Reshaping a nanobody against a DUF2470 domain

The starting design is a 120-residue nanobody that sits against a mostly helical surface of a eukaryotic DUF2470 domain-containing protein. Numbering runs sequentially along each chain and follows no antibody scheme. Every structure here, and every gain, loss or tie, is a computed estimate rather than a measurement.

Target: MSDQQEAVKQRIMKHMNEDHADSLSAYLQHYHGLSTGEIKQAQLTDLSDEGMYITPDTAAGHSYLVKFTPPLQNLEGIRPRVIAMAKEAQEGIKG

Starting nanobody: QVQLQESGGGLVQAGGSLRLSCAASGRTSSISNMAWFRQTPGKEREFVAAIDWIFETTLYADSVKGRLTISRGNAKNTVSLQMNVLKPDDTAVYYCAALSFLSPDGYDYWGQGTQVTVSS

Modelled complex:
């Protein structure tokens, strides 16, 4: 991965972790069936065209892959994808 | 909350230049993109230019490409719009706008606008 691509990845992860913790929690609840009791503060710990690796704040530290389906062609397409997934996850949690 | 404040508008002769500035305050760490829009009376707001903080890219409307330049300002959380070779058709209220990374419906935050008037 180029230095430029790595910098973009790190900026995305920073924004997601600092400002969108509710969405990270929602992704885990909806796509992996975790309860709110299993998620205190989720962290995005890795990111690729295949998906988001999100770790709930638990003693085990298990990382979950929240897949992009289909995979992204490049990270420049990530924003509309993760917005759509956040909407899907929030609606799914309510229902 | 994010508040946006524009400055730098005014009256200028055709062919002249102006520089607009927009400063963001409040919870500015959430801002991933800032943009300029403009509006004339009786028309919808028109996109002018945007700068993306994550991808470090810029985007311009075709009508202003080559004449207007968006850039980071010298102060933190500030953007500028350098406006050159101004035409009467550029007369409008210019609005600064900002969005967070997961904003679903476009720009969430808007300034009050600054008037640019280009005389022939």
């Amino acid at each position: 991965m180029s230095d430029q691509q790595e910098a973009v990845k790190q900026r995305i992860m920073k924004h997601m972790n600092e400002d969108h913790a509710d969405s990270l929690s929602a992704y885990l609840q909806h796509y992996h069936g975790l309860s709110t009791g299993e998620i205190k503060q989720a962290q995005l710990t890795d990111l690729s065209d295949e998906g988001m690796y999100i770790t709930p704040d638990t003693a085990a530290g298990h990382s979950y892959l929240v897949k992009f389906t289909p995979p992204l062609q490049n990270l420049e397409g990530i924003r509309p994808r993760v917005i759509a997934m956040a909407k899907e996850a929030q609606e799914g949690i309510k229902g | 909350q994010v508040q946006l404040q524009e400055s730098g508008g005014g009256l200028v002769q055709a062919g002249g230049s102006l520089r607009l500035s927009c400063a963001a305050s409040g919870r500015t760490s959430s801002i991933s993109n800032m943009a300029w829009f403009r509006q004339t009376p009786g028309k919808e707001r028109e996109f002018v230019a945007a700068i993306d903080w994550i991808f470090e890219t810029t985007l311009y409307a075709d009508s202003v490409k080559g004449r207007l330049t968006i850039s980071r300002g010298n102060a933190k959380n500030t953007v500028s719009l350098q406006m050159n070779v101004l035409k009467p058709d550029d007369t409008a209220v210019y609005y600064c706008a900002a969005l967070s990374f997961l904003s679903p419906d476009g720009y969430d935050y808007w300034g009050q606008g600054t008037q640019v008037t280009v005389s022939s």

All three binding loops reach the target. In CDR1, Ser30 rests against the target's Asp19. From CDR2, Ile54, Phe55 and Glu56 cover a patch around the target's Val8, Arg11, Ile12, His15, Leu75 and Glu76. From CDR3, Leu99, Phe101, Leu102 and Ser103 meet a helical region that includes the target's Met16, His20, Arg79, Val82 and Ile83. Each variant is compared with the current lead, which at first is this design.

Q: True or false: L102H is predicted to weaken binding.

A: True, and by a lot. In CDR3, Leu102 packs against the target's Met16, His20, Val82 and Ile83, a largely greasy patch. With histidine, no reliable pose emerges. A flat, polar ring is probably a poor substitute for leucine's branched hydrocarbon.

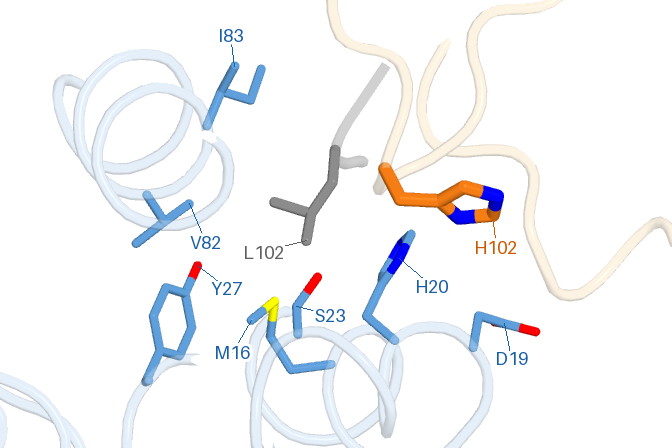
L102H laid onto the earlier pose, with the old side chain gray, the new one orange and target residues, including Met16, His20, Val82 and Ile83, blue. Here and below, any dashes link polar atoms that lie close in one sampled model; a bond that most other predictions lack is treated as absent in the text.

Q: Is the F101Y variant expected to bind better than the current lead?

A: No, it comes out far poorer. Phe101, also in CDR3, lies against the target's Ile12, Met16 and Arg79, and its backbone hydrogen-bonds to that arginine. Tyrosine adds only a hydroxyl, yet the binding mode becomes uncertain. The site may lack room or a partner for that group.

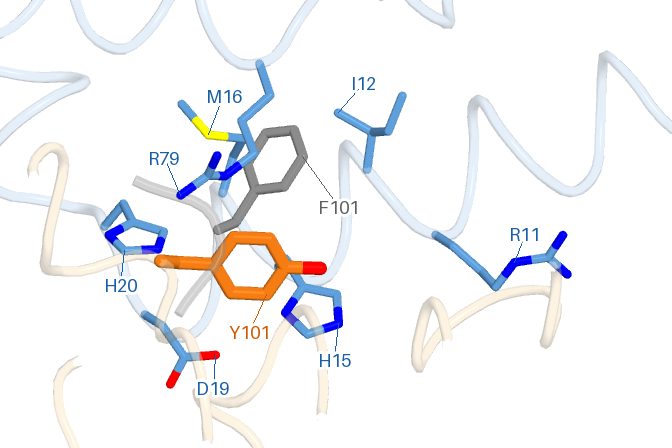
F101Y laid onto the earlier pose, near the target's Ile12, Met16 and Arg79.

Q: Is predicted binding lost with F101W?

A: Yes, it declines sharply. Tryptophan keeps the position aromatic, but the model cannot place this variant with confidence. Its double ring is plausibly too large for the space between the target's Ile12, Met16 and Arg79.

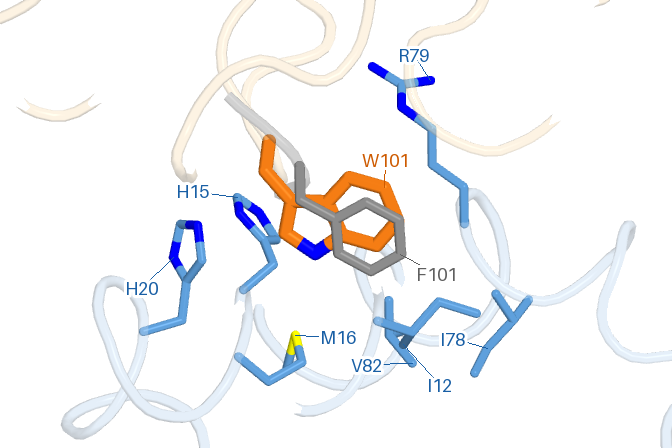
F101W beside the target's Ile12, Met16 and Arg79.

Q: What's the computed binding verdict on L102Q?

A: Strongly unfavorable. Glutamine is close to leucine in size, but it would bring a polar amide to the target's Met16, Val82 and Ile83, which offer little to replace the water it gives up. That may be why no convincing complex appears.

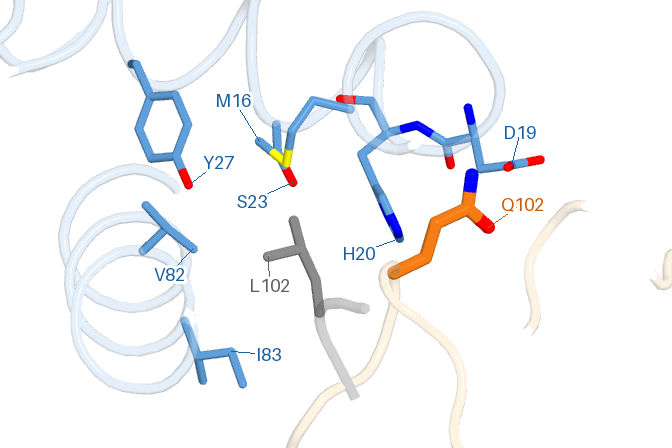
L102Q laid onto the earlier pose, near the target's Met16, His20, Val82 and Ile83.

Q: Quick question: does F101A improve modelled binding?

A: No, it gets much worse, and the pose is in doubt. Alanine is nonpolar, but a lone methyl cannot cover the target's Ile12 and Met16 as the ring does. Filling this space seems to matter as much as not overfilling it.

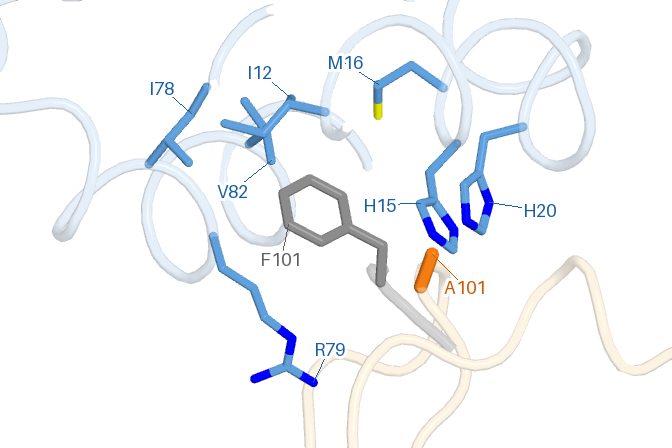
F101A laid onto the earlier pose, near the target's Ile12, Met16 and Arg79.

Q: How does L102S affect predicted affinity?

A: It falls steeply, with no dependable pose. Serine is both short and polar, so it would likely leave the target's Met16, Val82 and Ile83 without the hydrophobic cover leucine provides.

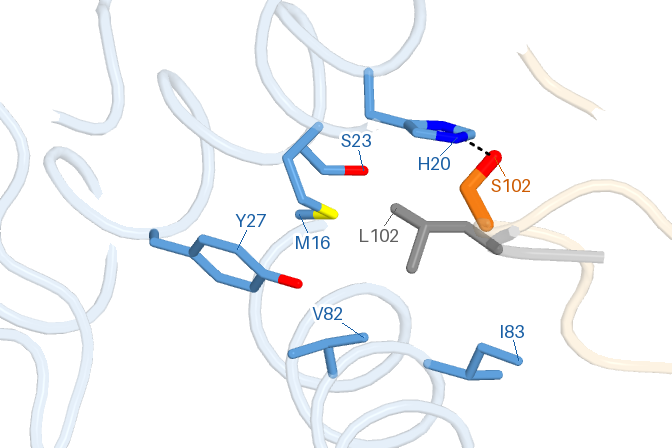
L102S beside the target's Met16, His20, Val82 and Ile83.

Q: True or false: S103H makes the nanobody a weaker binder in the model.

A: True, it is weaker. This CDR3 position hydrogen-bonds to the target's Arg79 through its backbone, and histidine keeps that bond. The binder even gains a hydrogen bond from Ser29 to the target's Asp19, and packing from Phe55 onto the target's Ile12. The contacts don't explain the decline.

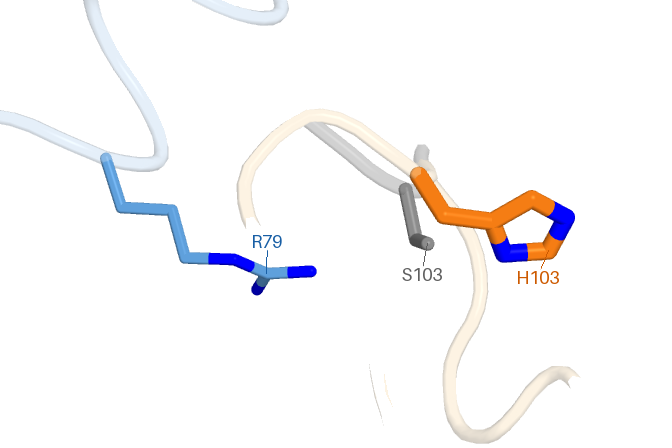
S103H beside the target's Arg79.

Q: Is the W53F variant expected to outdo the current lead?

A: Yes, it is the better predicted binder. In CDR2, Trp53 only grazes the target's Arg11. With phenylalanine, the backbone at this position hydrogen-bonds to Arg11, and the binder's neighboring Ile54 now packs against that arginine too. The smaller ring may help indirectly, by letting the loop settle closer. This variant becomes the current lead.

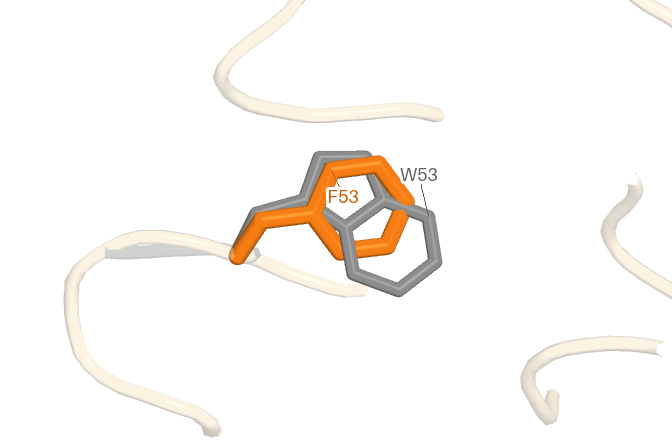
W53F, with no target residue close enough to be drawn.

Q: Does L102F cost any predicted binding?

A: Yes, a great deal. Phenylalanine keeps leucine's partners and reaches further, to the target's Ser23 and Ala86. Next door, however, the binder's Phe101 loses its packing on the target's Ile12. The bigger side chain may nudge its neighbor out of place, suggesting that position 102 needs the right shape as well as hydrophobicity.

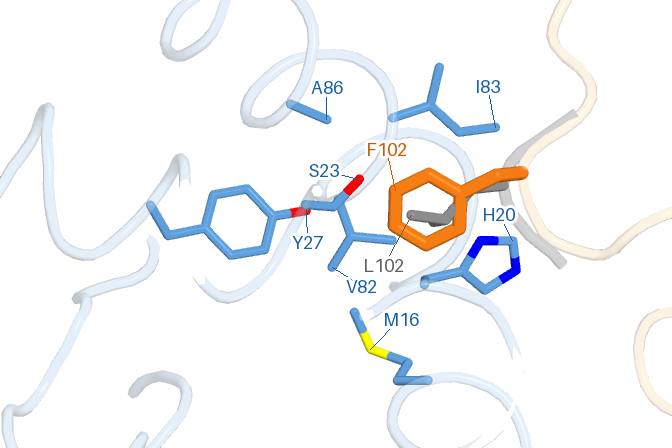
L102F among the target's Met16, His20, Ser23, Val82, Ile83 and Ala86.

Q: What's the modelled verdict on I54T?

A: Unfavorable: binding weakens. In CDR2, Ile54 packs against the target's Arg11, Ile12 and His15. Threonine keeps the backbone bond to Arg11 and adds a hydrogen bond to His15, but packs only on His15.

Elsewhere, the binder's Ser32 and Phe101 pick up the target's His15. Its Phe55 trades the target's Leu75 for Ile12, and its Leu99 leaves the target's Arg79. The new contacts apparently don't repay the lost packing.

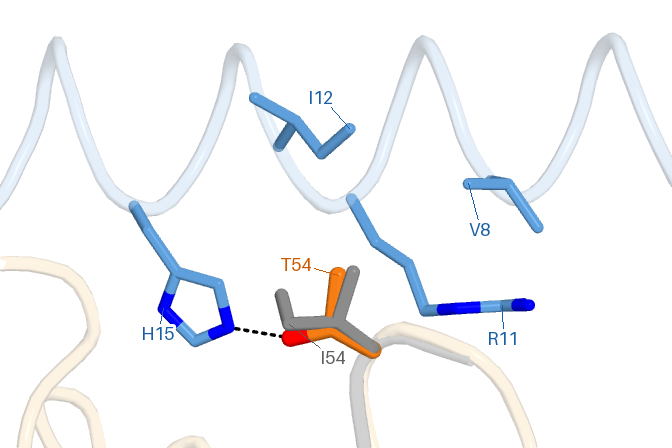
I54T beside the target's Val8, Arg11, Ile12 and His15.

Q: Does E56T raise predicted binding?

A: No, it stays about the same. In CDR2, Glu56 packs against the target's Arg11 and forms a salt bridge with it, whereas threonine hardly reaches it. The bridge seems to add little, as is common for charge pairs that compete with water. The current lead keeps Glu56.

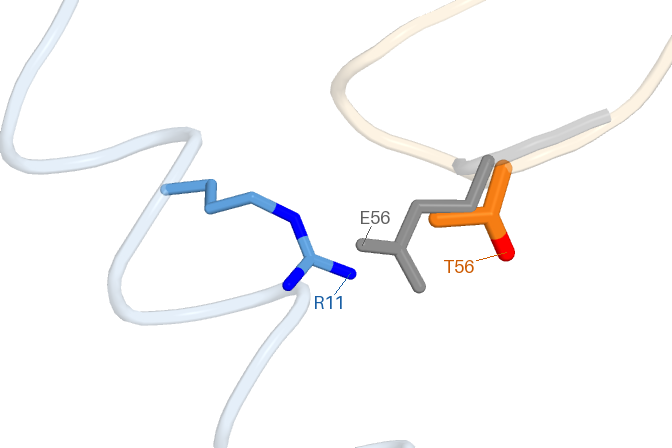
E56T beside the target's Arg11.

Q: What does F55N do to computed affinity?

A: It lowers it greatly. Phe55 in CDR2 rests on the target's helical Val8 and on Leu75 and Glu76 in a target loop. With small, polar asparagine, the model finds no trustworthy pose, which suggests that nonpolar cover here helps anchor the nanobody.

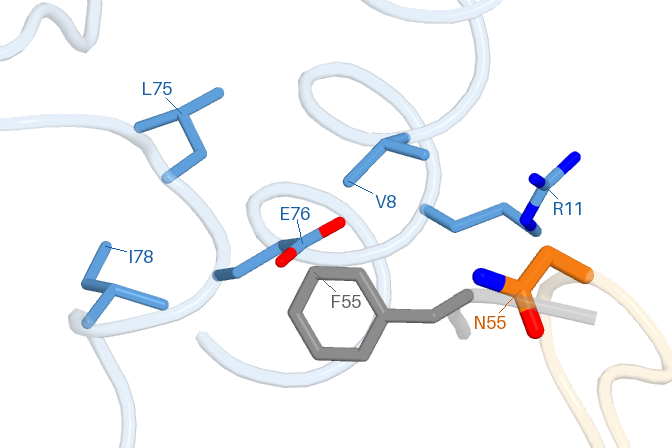
F55N laid onto the earlier pose, near the target's Val8, Leu75 and Glu76.

Q: True or false: I54W is expected to weaken binding.

A: True, severely. Isoleucine fits compactly against the target's Arg11, Ile12 and His15, while tryptophan leaves the docking uncertain. Its bulk may keep the loop from lying close to that helix.

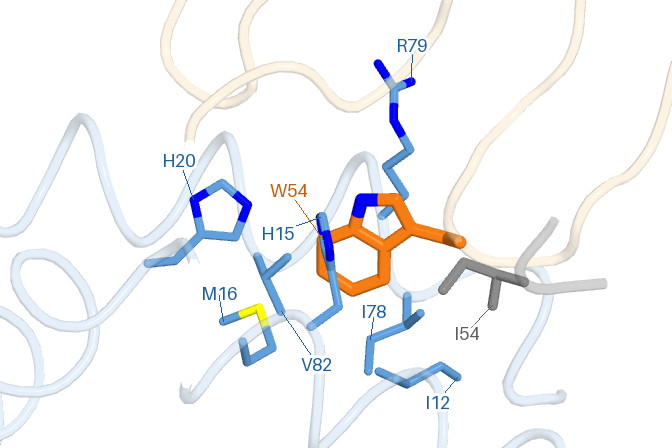
I54W with target residues including Ile12, His15 and Met16.

Q: Is the L102V variant a better predicted binder than the current lead?

A: No, it is much poorer. Valine, one carbon shorter, keeps only the target's His20 and loses Met16, Val82 and Ile83. The binder's Phe101 gains a contact with the target's His15, but that doesn't make up the loss. Leucine's reach appears essential.

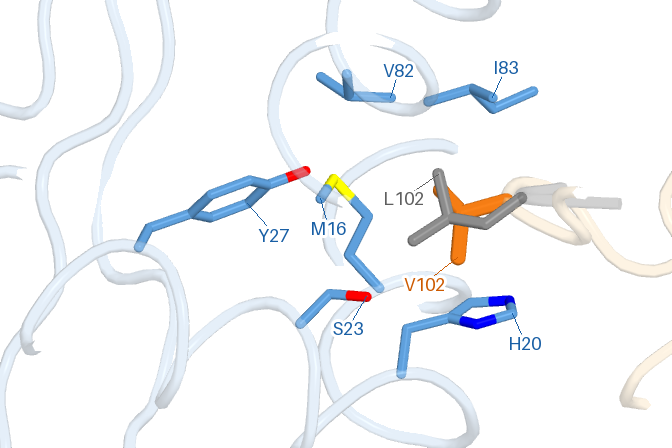
L102V beside the target's Met16, His20, Val82 and Ile83.

Q: Is modelled binding lost with I31F?

A: No, it is gained. Both isoleucine and phenylalanine at this CDR1 position just brush the target's His15, so the changes lie with their neighbors. The binder's Ser29 gains a hydrogen bond to the target's Asp19, while Ser30 gives up packing on Asp19 for a backbone hydrogen bond to His15. The ring may reshape the loop. This variant, carrying both W53F and I31F, becomes the current lead.

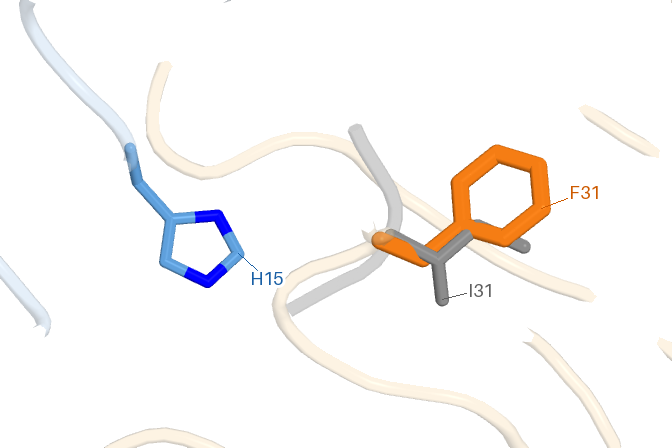
I31F beside the target's His15.

Q: What's the predicted verdict on F101S?

A: Heavily unfavorable, with no clear pose. Serine removes the ring that covers the target's Ile12 and Met16 and leaves a hydroxyl in its place, probably combining an unfilled space with unwelcome polarity.

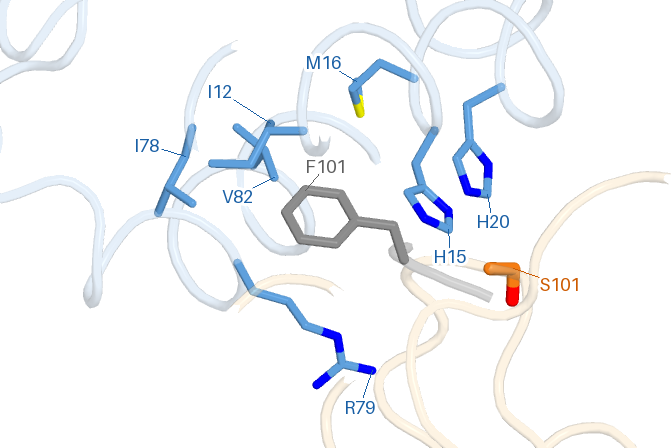
F101S laid onto the earlier pose, near the target's Ile12, Met16 and Arg79.

Q: Does R27K help the nanobody bind in the model?

A: No, there is no real change. In the current lead, Arg27 of CDR1 forms a salt bridge with the target's Asp19, and lysine does the same. Either long, positive side chain seems to serve, and Arg27 stays.

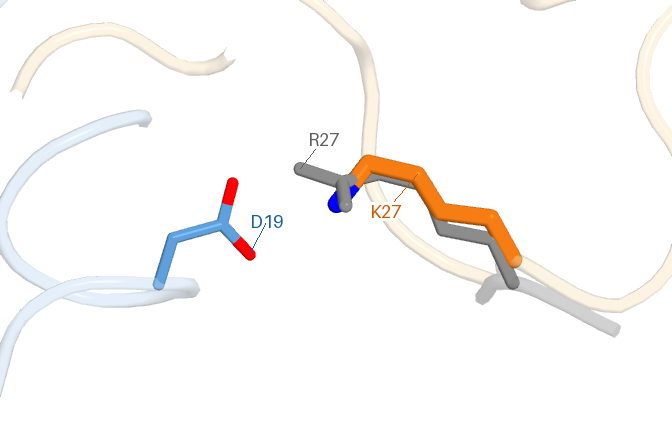
R27K beside the target's Asp19.

Q: How does I54Y affect expected affinity?

A: It drops a long way, and no firm pose is found. Like tryptophan, tyrosine puts a broad, rigid ring where isoleucine nestles against the target's Arg11, Ile12 and His15. The site appears to prefer a compact hydrocarbon.

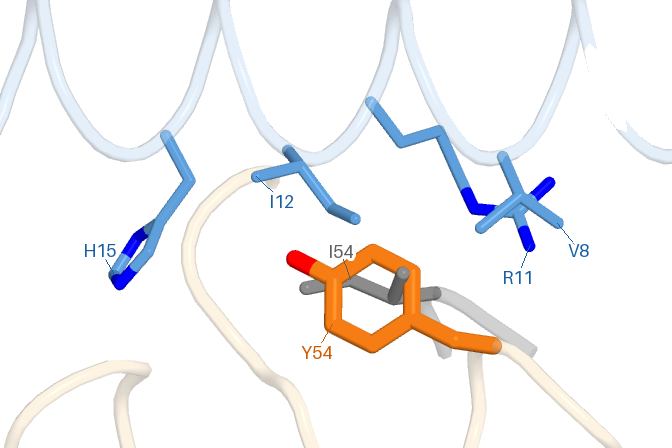
I54Y beside the target's Val8, Arg11, Ile12 and His15.

Q: True or false: F101Q weakens predicted binding.

A: True, by a wide margin, and the complex cannot be modelled reliably. Glutamine has some length, but its flexible, polar end is unlikely to replace a flat, nonpolar ring against the target's Ile12, Met16 and Arg79.

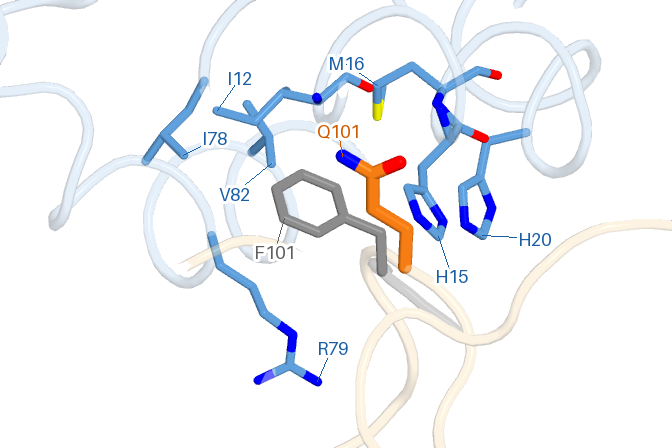
F101Q laid onto the earlier pose, near the target's Ile12, Met16 and Arg79.

The best design overall carries two swaps, W53F and I31F. It is predicted to bind far better than the starting nanobody, and its interface is modelled with confidence.

Final nanobody: QVQLQESGGGLVQAGGSLRLSCAASGRTSSFSNMAWFRQTPGKEREFVAAIDFIFETTLYADSVKGRLTISRGNAKNTVSLQMNVLKPDDTAVYYCAALSFLSPDGYDYWGQGTQVTVSS

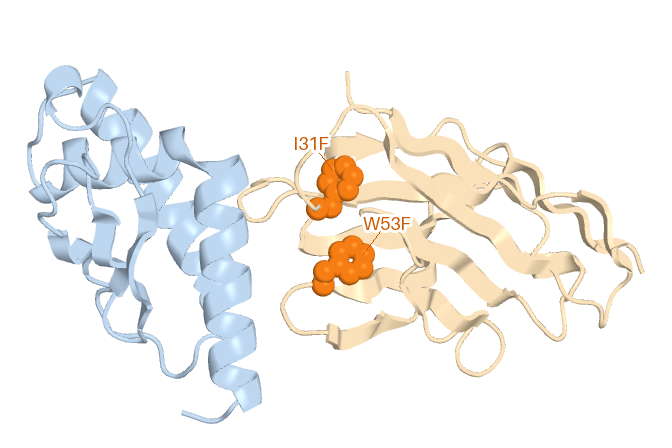
The whole final complex, with the target pale blue, the binder pale orange and the side chains that differ from the start as orange spheres.

For this target, the predictions favor closely fitted hydrophobic side chains at four binder positions. CDR3 needs Phe101 against the target's Ile12, Met16 and Arg79, and Leu102 against its Met16, His20, Val82 and Ile83. CDR2 needs compact Ile54 on the target's Arg11, Ile12 and His15, and Phe55 across its Val8, Leu75 and Glu76. The models argue against polar replacements at all four, bulkier rings at 54, 101 and 102, and shorter side chains at 101 and 102.

Around that core, they favor phenylalanine at binder positions 31 and 53, where it seems to help the loops hydrogen-bond to the target's Arg11, His15 and Asp19, and serine over histidine at 103. The charged positions look more forgiving, with lysine tolerated at 27 and threonine at 56. Extra contacts alone are no reason to keep a swap, especially if it disturbs the core's packing.